Binder design against the Wzt C-terminal domain-containing protein from unclassified Elusimicrobiota

The target is the Wzt C-terminal domain-containing protein from unclassified Elusimicrobiota.
Target sequence: MDLDFAFLADAADVAMGKLFVMGGAFDTIHVAGFPATHPALAVVLRLLLKPHDLDRKHQLEIQLLDADGRKIASAPGELSVAKSPDSPSGWKQPFLLPLRFLNTPFQKAGHYSIEILINGELAKTIPLRVMQAPKTA
Starting binder, the first template: NEEEEEVEVEEEEEVEEEEEDEDEEVEEVEEDEDEDDKVKKITRVSKKGGEVTVTVELRLKKKGREIYIRFRFRTKSEGLFLELGSPALSLANQ

A model of the two together, with the target as the first chain:
């Protein structure tokens, strides 16, 4: 099972076979001050399952790391997708997975990360820079 | 042994009272769009030792295809929570 892409968004959902994204593909969050609580952070994944990946259990883990590399949270998970009689032979099966993290804590400014592991192997690290917003007049 | 059972019962009662901090909430959502399209989502939230565990289990059946997803989200950060999006929609590129 392969990761086709992953990115951050303010919100995401799937409807009618399509991904709908609000405020996607950013790498920076500005907060008023620290400590901060971020209301909603979406991590959007597109997974590709080859024919031999179907009817099998796969491990998928998402880790949120703070500026010191410490885990804020971990989400080990498992996924299986059954074969369909209607699936075209040899085609990869896409699977869209929007994950929403509510009330993510940011204790200080710095470089955070979202790490995505597939079957125990690191597939992607999504960087996230968290900064205090400049005061404006 | 009744003495041990009585002690165990008392410890279980004390543990159960301490487990009042271990709130387990279960939410089951079923969405039937037609006879062949079903979504069942179970969310379990528990708290132990300052760590919150959210277990989300999803079973989706759409046009003869079954999808199973399960996550165990763990955090010591109070209020931090994982939600899955609408899982019926995740098959849309099928």
């Amino acid at each position: 099972m392969d990761l086709d892409f992953a990115f951050l968004a303010d919100a995401a959902d799937v409807a009618m076979g399509k991904l709908f994204v609000m405020g996607g593909a950013f790498d920076t969050i500005h907060v008023a001050g620290f400590p901060a609580t971020h209301p909603a952070l979406a991590v959007v994944l597109r997974l590709l399952l080859k024919p031999h990946d179907l009817d099998r259990k796969h491990q998928l883990e998402i880790q949120l790391l703070d500026a010191d590399g410490r885990k804020i949270a971990s989400a080990p998970g498992e996924l299986s997708v059954a074969k369909s009689p209607d699936s075209p032979s040899g085609w990869k099966q896409p699977f869209l997975l929007p994950l929403r993290f509510l009330n993510t804590p940011f204790q200080k400014a710095g470089h955070y990360s979202i790490e995505i592991l597939i079957n125990g192997e690191l597939a992607k690290t999504i960087p996230l820079r968290v900064m205090q917003a400049p005061k404006t007049a | 042994n009744e003495e041990e059972e009585e002690v165990e019962v008392e410890e279980e009662e004390e543990v159960e009272e301490e487990e009042e901090d271990e709130d387990e909430e279960v939410e089951e959502v079923e969405e039937d769009e037609d006879e062949d399209d079903k979504v069942k989502k179970i969310t379990r939230v528990s708290k132990k030792g300052g760590e919150v565990t959210v277990t989300v289990e999803l079973r989706l059946k759409k046009k003869g295809r079954e999808i199973y997803i399960r996550f165990r989200f763990r955090t010591k950060s109070e209020g931090l929570f994982l939600e899955l999006g609408s899982p019926a929609l995740s098959l849309a590129n099928q």
All structures and binding effects described here are computed predictions; none has been measured.

The template carries I69 in the binder's strand 4. What happens to predicted binding with the change I69->Q?
Result: I69->Q is predicted to be severely damaging, and the template stays as it is. In the template, I69 lies against L79 and F95 of the target. The model finds no reliable placement for Q69. A likely reason is polarity: glutamine's amide is poorly suited to the greasy surroundings that isoleucine fills.

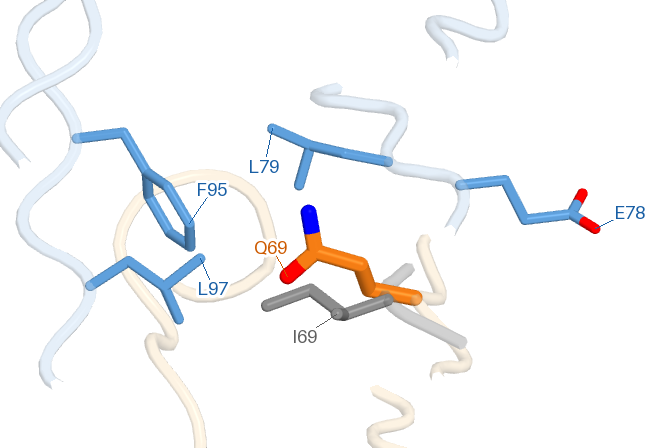
Close-up of I69->Q, with the old side chain in gray, the new one in orange and target residues E78, L79, F95 and L97 in blue. In every panel, a dashed line is a polar contact in that particular model; a bond that most other predictions lack is treated as absent in the text.

Two positions of strand 4 change together: F71->P + R74->F. Does the mutant hold on to the target?
Result: this mutant is predicted to bind far more weakly, so neither change is kept. F71 sits among L60, A75, G77, L97 and L99 of the target, while R74 pairs through its backbone with the backbone of S74. Neither replacement is placed with confidence. Proline lacks the large aromatic ring that fills this greasy site, which may account for part of the loss, but the pair does not show how much each change contributes.

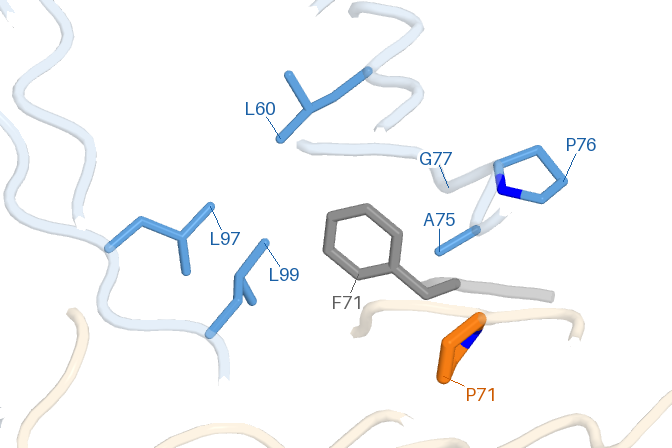
Close-up of F71->P, with target residues L60, A75, P76, G77, L97 and L99.

In the loop after strand 4, L80->M swaps one hydrophobic side chain for another. Is the swap worth making?
Result: L80->M is predicted to be beneficial, and M80 joins the template. L80 touches T104 and P105 of the target. M80 keeps both and also reaches I72, A73, F101 and N103. Methionine's long, unbranched, nonpolar side chain probably suits this mixed but mostly greasy patch.

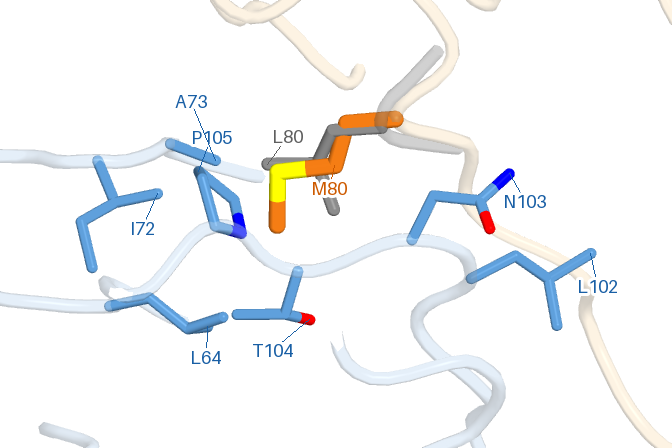
Close-up of L80->M, with target residues L64, I72, A73, L102, N103, T104 and P105.

At the start of strand 4, R65->I + E66->V removes two charged side chains. What does that do?
Result: the pair is predicted to be neutral, and the template keeps R65 and E66. R65 hydrogen-bonds to S87, Q93 and the backbone of A82 on the target and rests on S84; I65 merely grazes A82. V66 retains the backbone pairing that E66 makes with A82. The lost polar contacts at 65 thus carry no visible net cost in this pair.

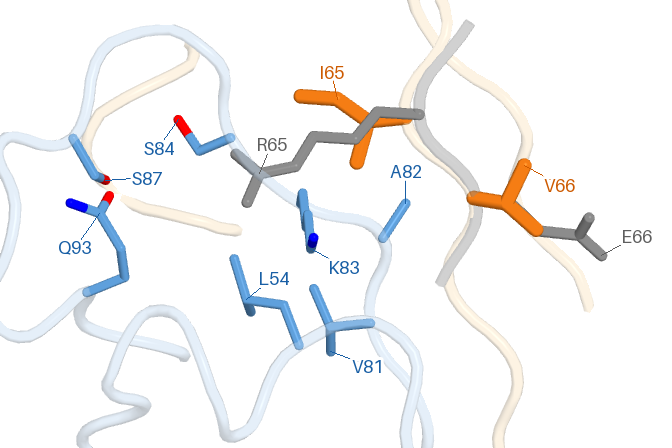
Close-up of R65->I + E66->V, with target residues L54, V81, A82, K83, S84, S87 and Q93.

A92 lies in the loop near the binder's C-terminus. Does A92->E, which adds a negative charge, matter?
Result: A92->E is neutral by the score and is not carried forward. Neither A92 nor E92 makes a steady contact with the target. With no partner for the new charge, little effect is expected.

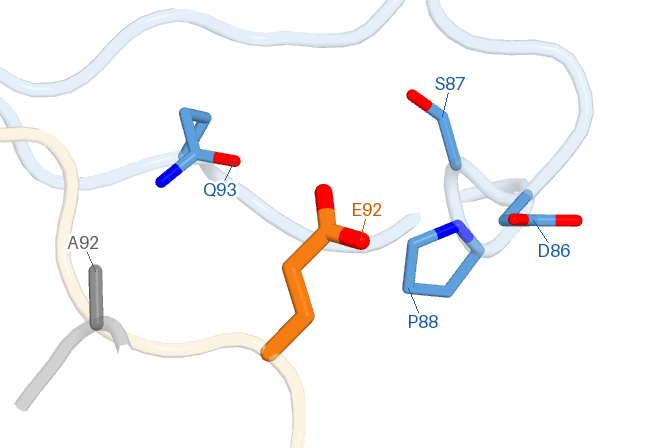
Close-up of A92->E, with target residues D86, S87, P88 and Q93.

Back at position 69, I69->V trims the side chain but keeps it aliphatic. Is the smaller residue enough?
Result: I69->V is predicted to be tolerated, with no gain, so I69 remains. V69 still rests on the target's F95 but loses I69's contact with L79. Unlike glutamine, valine is nonpolar, which probably explains why this site accepts it.

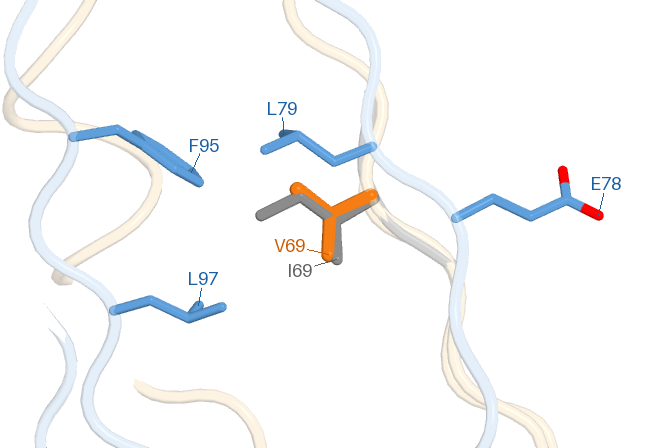
Close-up of I69->V, with target residues E78, L79, F95 and L97.

Two loop positions change at once in M80->R + G85->Y. Can the interface take a charge at one and a bulky ring at the other?
Result: the mutant is predicted to bind far more weakly, and the template is unchanged. M80's broad contacts shrink to a light touch on N103 for R80. G85 loses its backbone pairing with P98, which Y85 only brushes, and the whole binder shifts on the target. Arginine's charge is a poor match for the greasy patch M80 occupies, a plausible contributor, but the tyrosine may be equally to blame.

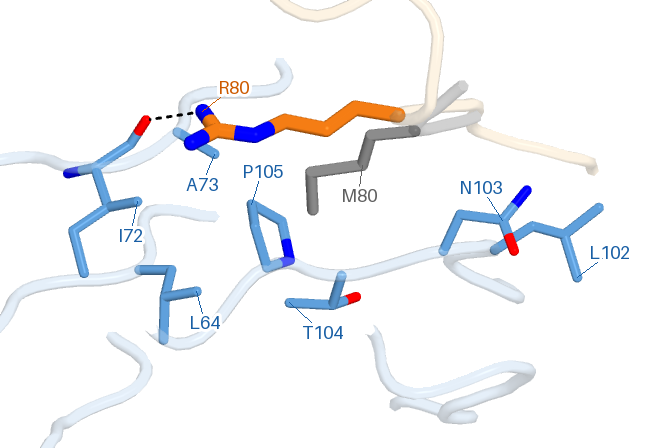
Close-up of M80->R, with target residues L64, I72, A73, L102, N103, T104 and P105.

A88 begins strand 6, the binder's last strand. Does the large aromatic side chain of A88->W find a use there?
Result: A88->W is about equal to the template by the score, and A88 stays. A88 rests on V14 of the target and pairs through its backbone with L96. W88 only skims V14, and G85's pairing with P98 disappears as well. The contacts look poorer, yet the score barely moves; they do not explain why.

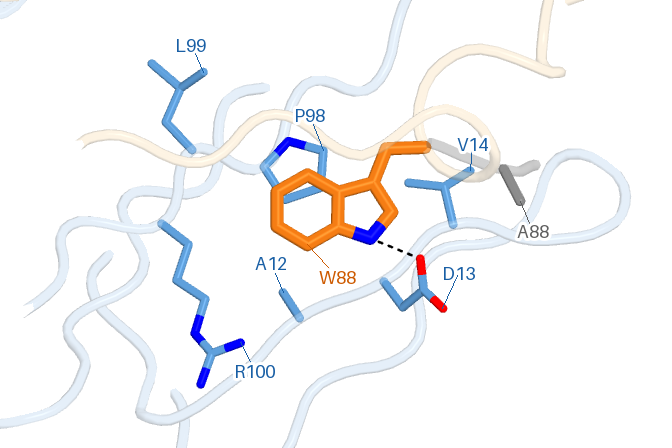
Close-up of A88->W, with target residues A12, D13, V14, P98, L99 and R100.

The loop glycine is now tested by itself, with the smallest possible addition: G85->A. Is a methyl group too much?
Result: G85->A is predicted to be neutral, and G85 is retained. Its backbone hydrogen bond with the target's P98 is lost, but A85 rests on that same proline. The small nonpolar contact may offset the missing bond.

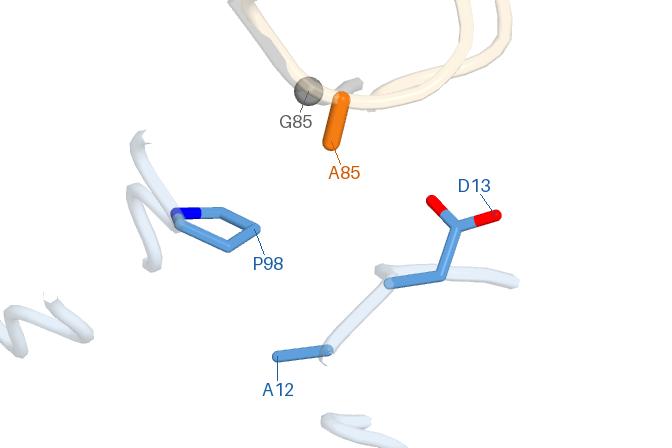
Close-up of G85->A, with target residues A12, D13 and P98.

R65 is also changed alone, to another aliphatic residue: R65->L. Does the template need the arginine?
Result: R65->L leaves predicted binding about the same, and R65 stays in place. The hydrogen bonds to S87, Q93 and the backbone of A82 go, replaced by light touches on A82, K83, S84 and Q93. Position 65 again appears able to lose its charge without a clear penalty.

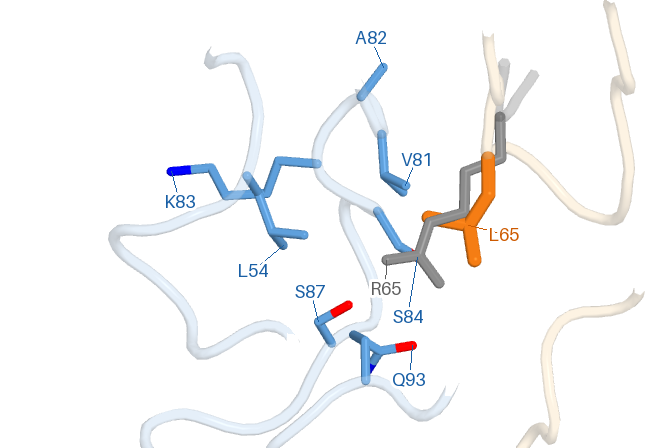
Close-up of R65->L, with target residues L54, V81, A82, K83, S84, S87 and Q93.

Both ends of strand 4's contact surface change in R65->I + F73->L. How does this mutant compare?
Result: the mutant is superior by the score, so I65 and L73 enter the template beside M80. The contacts do not explain the gain, because they thin out: I65 just grazes V81 and A82, and L73 keeps F101 but gives up A73 and A75, which F73 touched. T75 also loses its contacts with I72 and A73. Neither change is tested alone, so the credit cannot be divided.

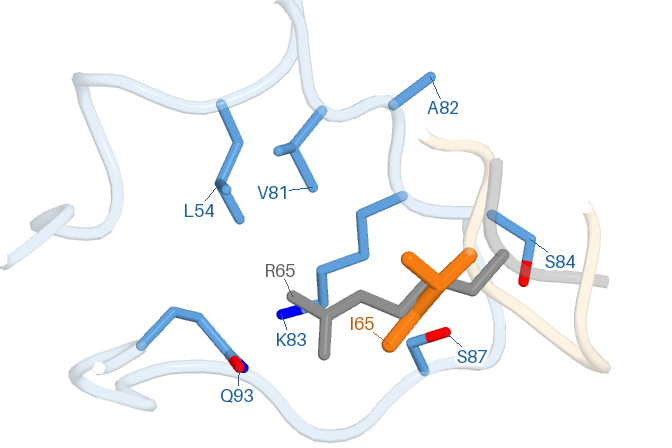
Close-up of R65->I, with target residues L54, V81, A82, K83, S84, S87 and Q93.

With the template altered, I69->V is asked again. Does the new background change the answer?
Result: I69->V is again predicted to be neutral, and I69 remains. V69 lightly touches E78, L79, F95 and L97, where I69 rests more firmly on L79 and F95. The shorter side chain probably accounts for the looser fit, but it preserves the nonpolar character of the site.

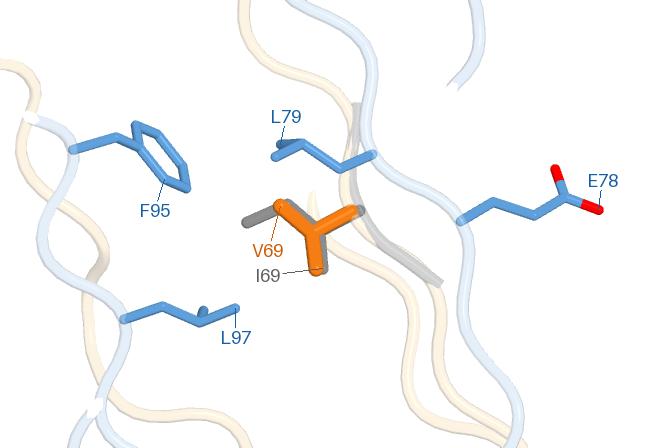
Close-up of I69->V in the updated template, with target residues E78, L79, F95 and L97.

E66->P puts a proline in strand 4, next to I65. Is it accepted?
Result: E66->P is predicted to be tolerated but brings no advantage, so E66 is kept. The modelled backbone pairing with the target's A82 survives, and P66 also rests on A82. Preserving that pairing may be why the loss of glutamate's charge matters little.

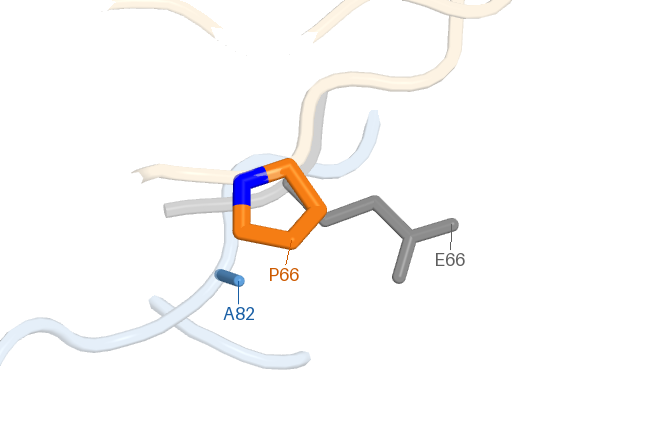
Close-up of E66->P, with target residue A82.

Two leucines near the target change together: L82->A in strand 5 + L89->M in strand 6. Does the binder lose its grip?
Result: the pair is predicted to be neutral, and both leucines stay. A82 of the binder still touches the target's F101, despite its smaller size. M89 keeps F95 and adds Q93. Some strand 6 contacts vanish, including S90's backbone pairing with P94, while I69 and M80 gain one each. A small cost and a small benefit could be cancelling out here.

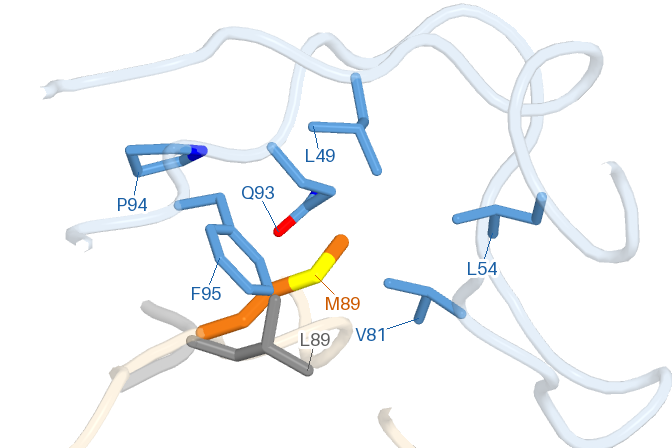
Close-up of L89->M, with target residues L49, L54, V81, Q93, P94 and F95.

E25->V in strand 1 + R70->I in strand 4 removes two more charges. Is either charge needed?
Result: the mutant scores about level with the template, which keeps E25 and R70. Position 25 has no steady target contact before or after. R70 forms a salt bridge with the target's E78; I70 cannot, being uncharged, but it rests on E78 and retains the backbone pairing there.

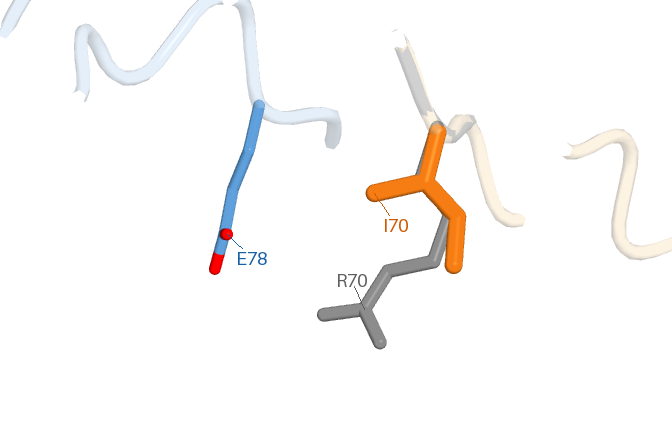
Close-up of R70->I, with target residue E78.

Near the C-terminus, L91->M + N93->G alters the final loop. Does the tail influence binding?
Result: the pair is predicted to be neutral and is not adopted. Position 91 only brushes the target's Q93 with either residue, and position 93 has no steady contact in either form. Little contact is at stake.

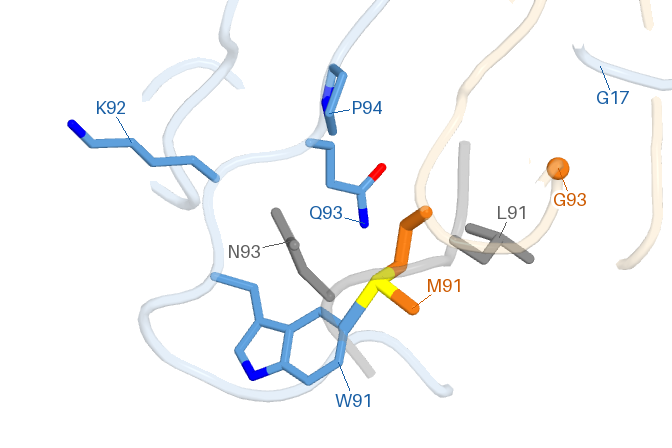
Close-up of L91->M + N93->G, with target residues G17, W91, K92, Q93 and P94.

R72->N shortens a strand 4 side chain and removes its charge. What follows?
Result: R72->N is predicted to be tolerated, and R72 stays. Both residues pair through their backbone with P76 of the target, so the listed contact at this position does not depend on the side chain. S90 loses its contact with P94, without a clear effect on the score.

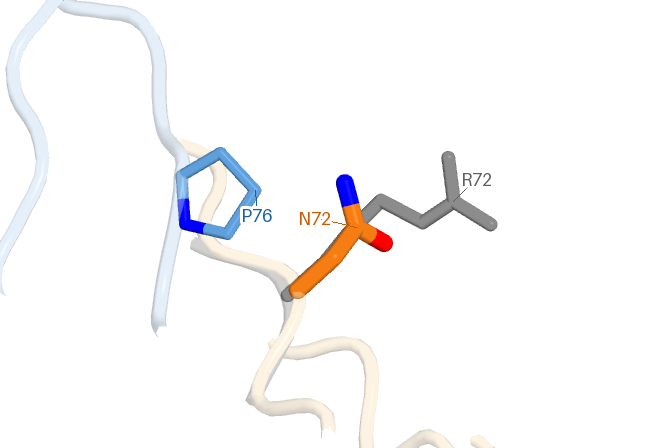
Close-up of R72->N, with target residue P76.

R70 is finally changed alone, by R70->L. Is its salt bridge indispensable?
Result: R70->L is neutral by the score, and R70 is kept. L70 gives up the salt bridge with E78 but rests on that residue, and the backbone pairing remains. The nonpolar contact may make up for the lost charge pair, as the isoleucine mutant also suggests.

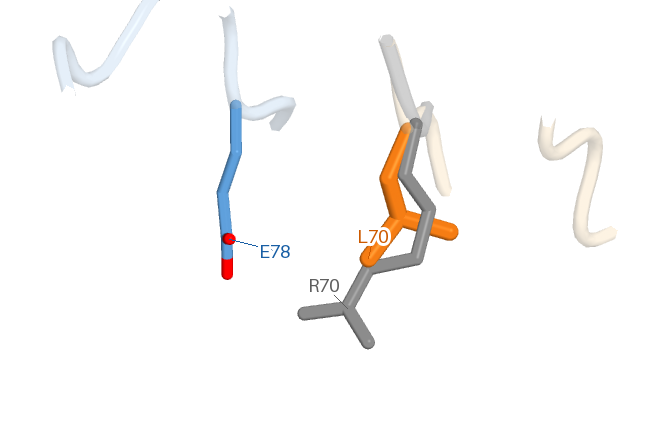
Close-up of R70->L, with target residue E78.

The best design is therefore the template with L80->M, R65->I and F73->L, predicted to bind far more tightly than the starting binder.
Final binder sequence: NEEEEEVEVEEEEEVEEEEEDEDEEVEEVEEDEDEDDKVKKITRVSKKGGEVTVTVELRLKKKGIEIYIRFRLRTKSEGMFLELGSPALSLANQ

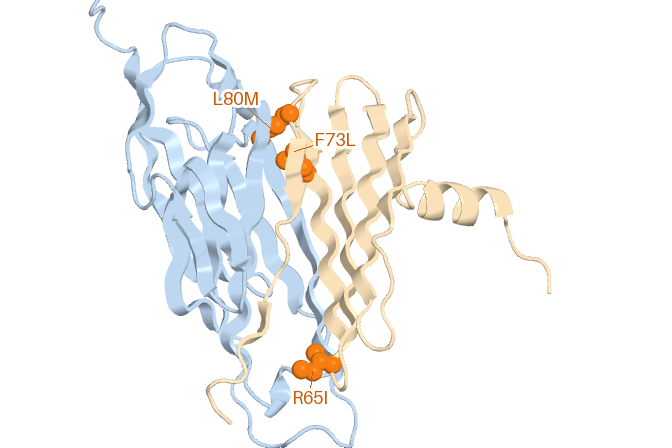
The whole final complex, with the target in pale blue, the binder in pale orange and the side chains that differ from the start as orange spheres.

What does this target want from a binder? The predictions favor a strand that pairs backbone to backbone with the target, as strand 4 does from E66 to R74, with nonpolar side chains filling the greasy sites. Position 69 needs an aliphatic residue: isoleucine and valine score alike, whereas glutamine is strongly disfavored. At 71, a large aromatic residue has the richest contacts, and proline is best avoided, though it was tried only alongside R74->F. Position 80 favors methionine over leucine; arginine there looks risky, though it was tried only with G85->Y. At 85, glycine and alanine are both acceptable, while tyrosine remains suspect for the same reason.

Leucine at 73 belongs to a winning pair, but its own share is unknown. Position 65 accepts isoleucine or leucine in place of arginine, and position 70 accepts either in place of its salt-bridging arginine, so these polar contacts seem dispensable. Changes at 66 and 72 are tolerated where the backbone pairing is kept. Changes at 25, 91, 92 and 93, where contact is slight or absent, bring no predicted gain. Above all, the predictions advise against putting polar or charged groups into the greasy contacts, and against judging a change by its number of contacts alone.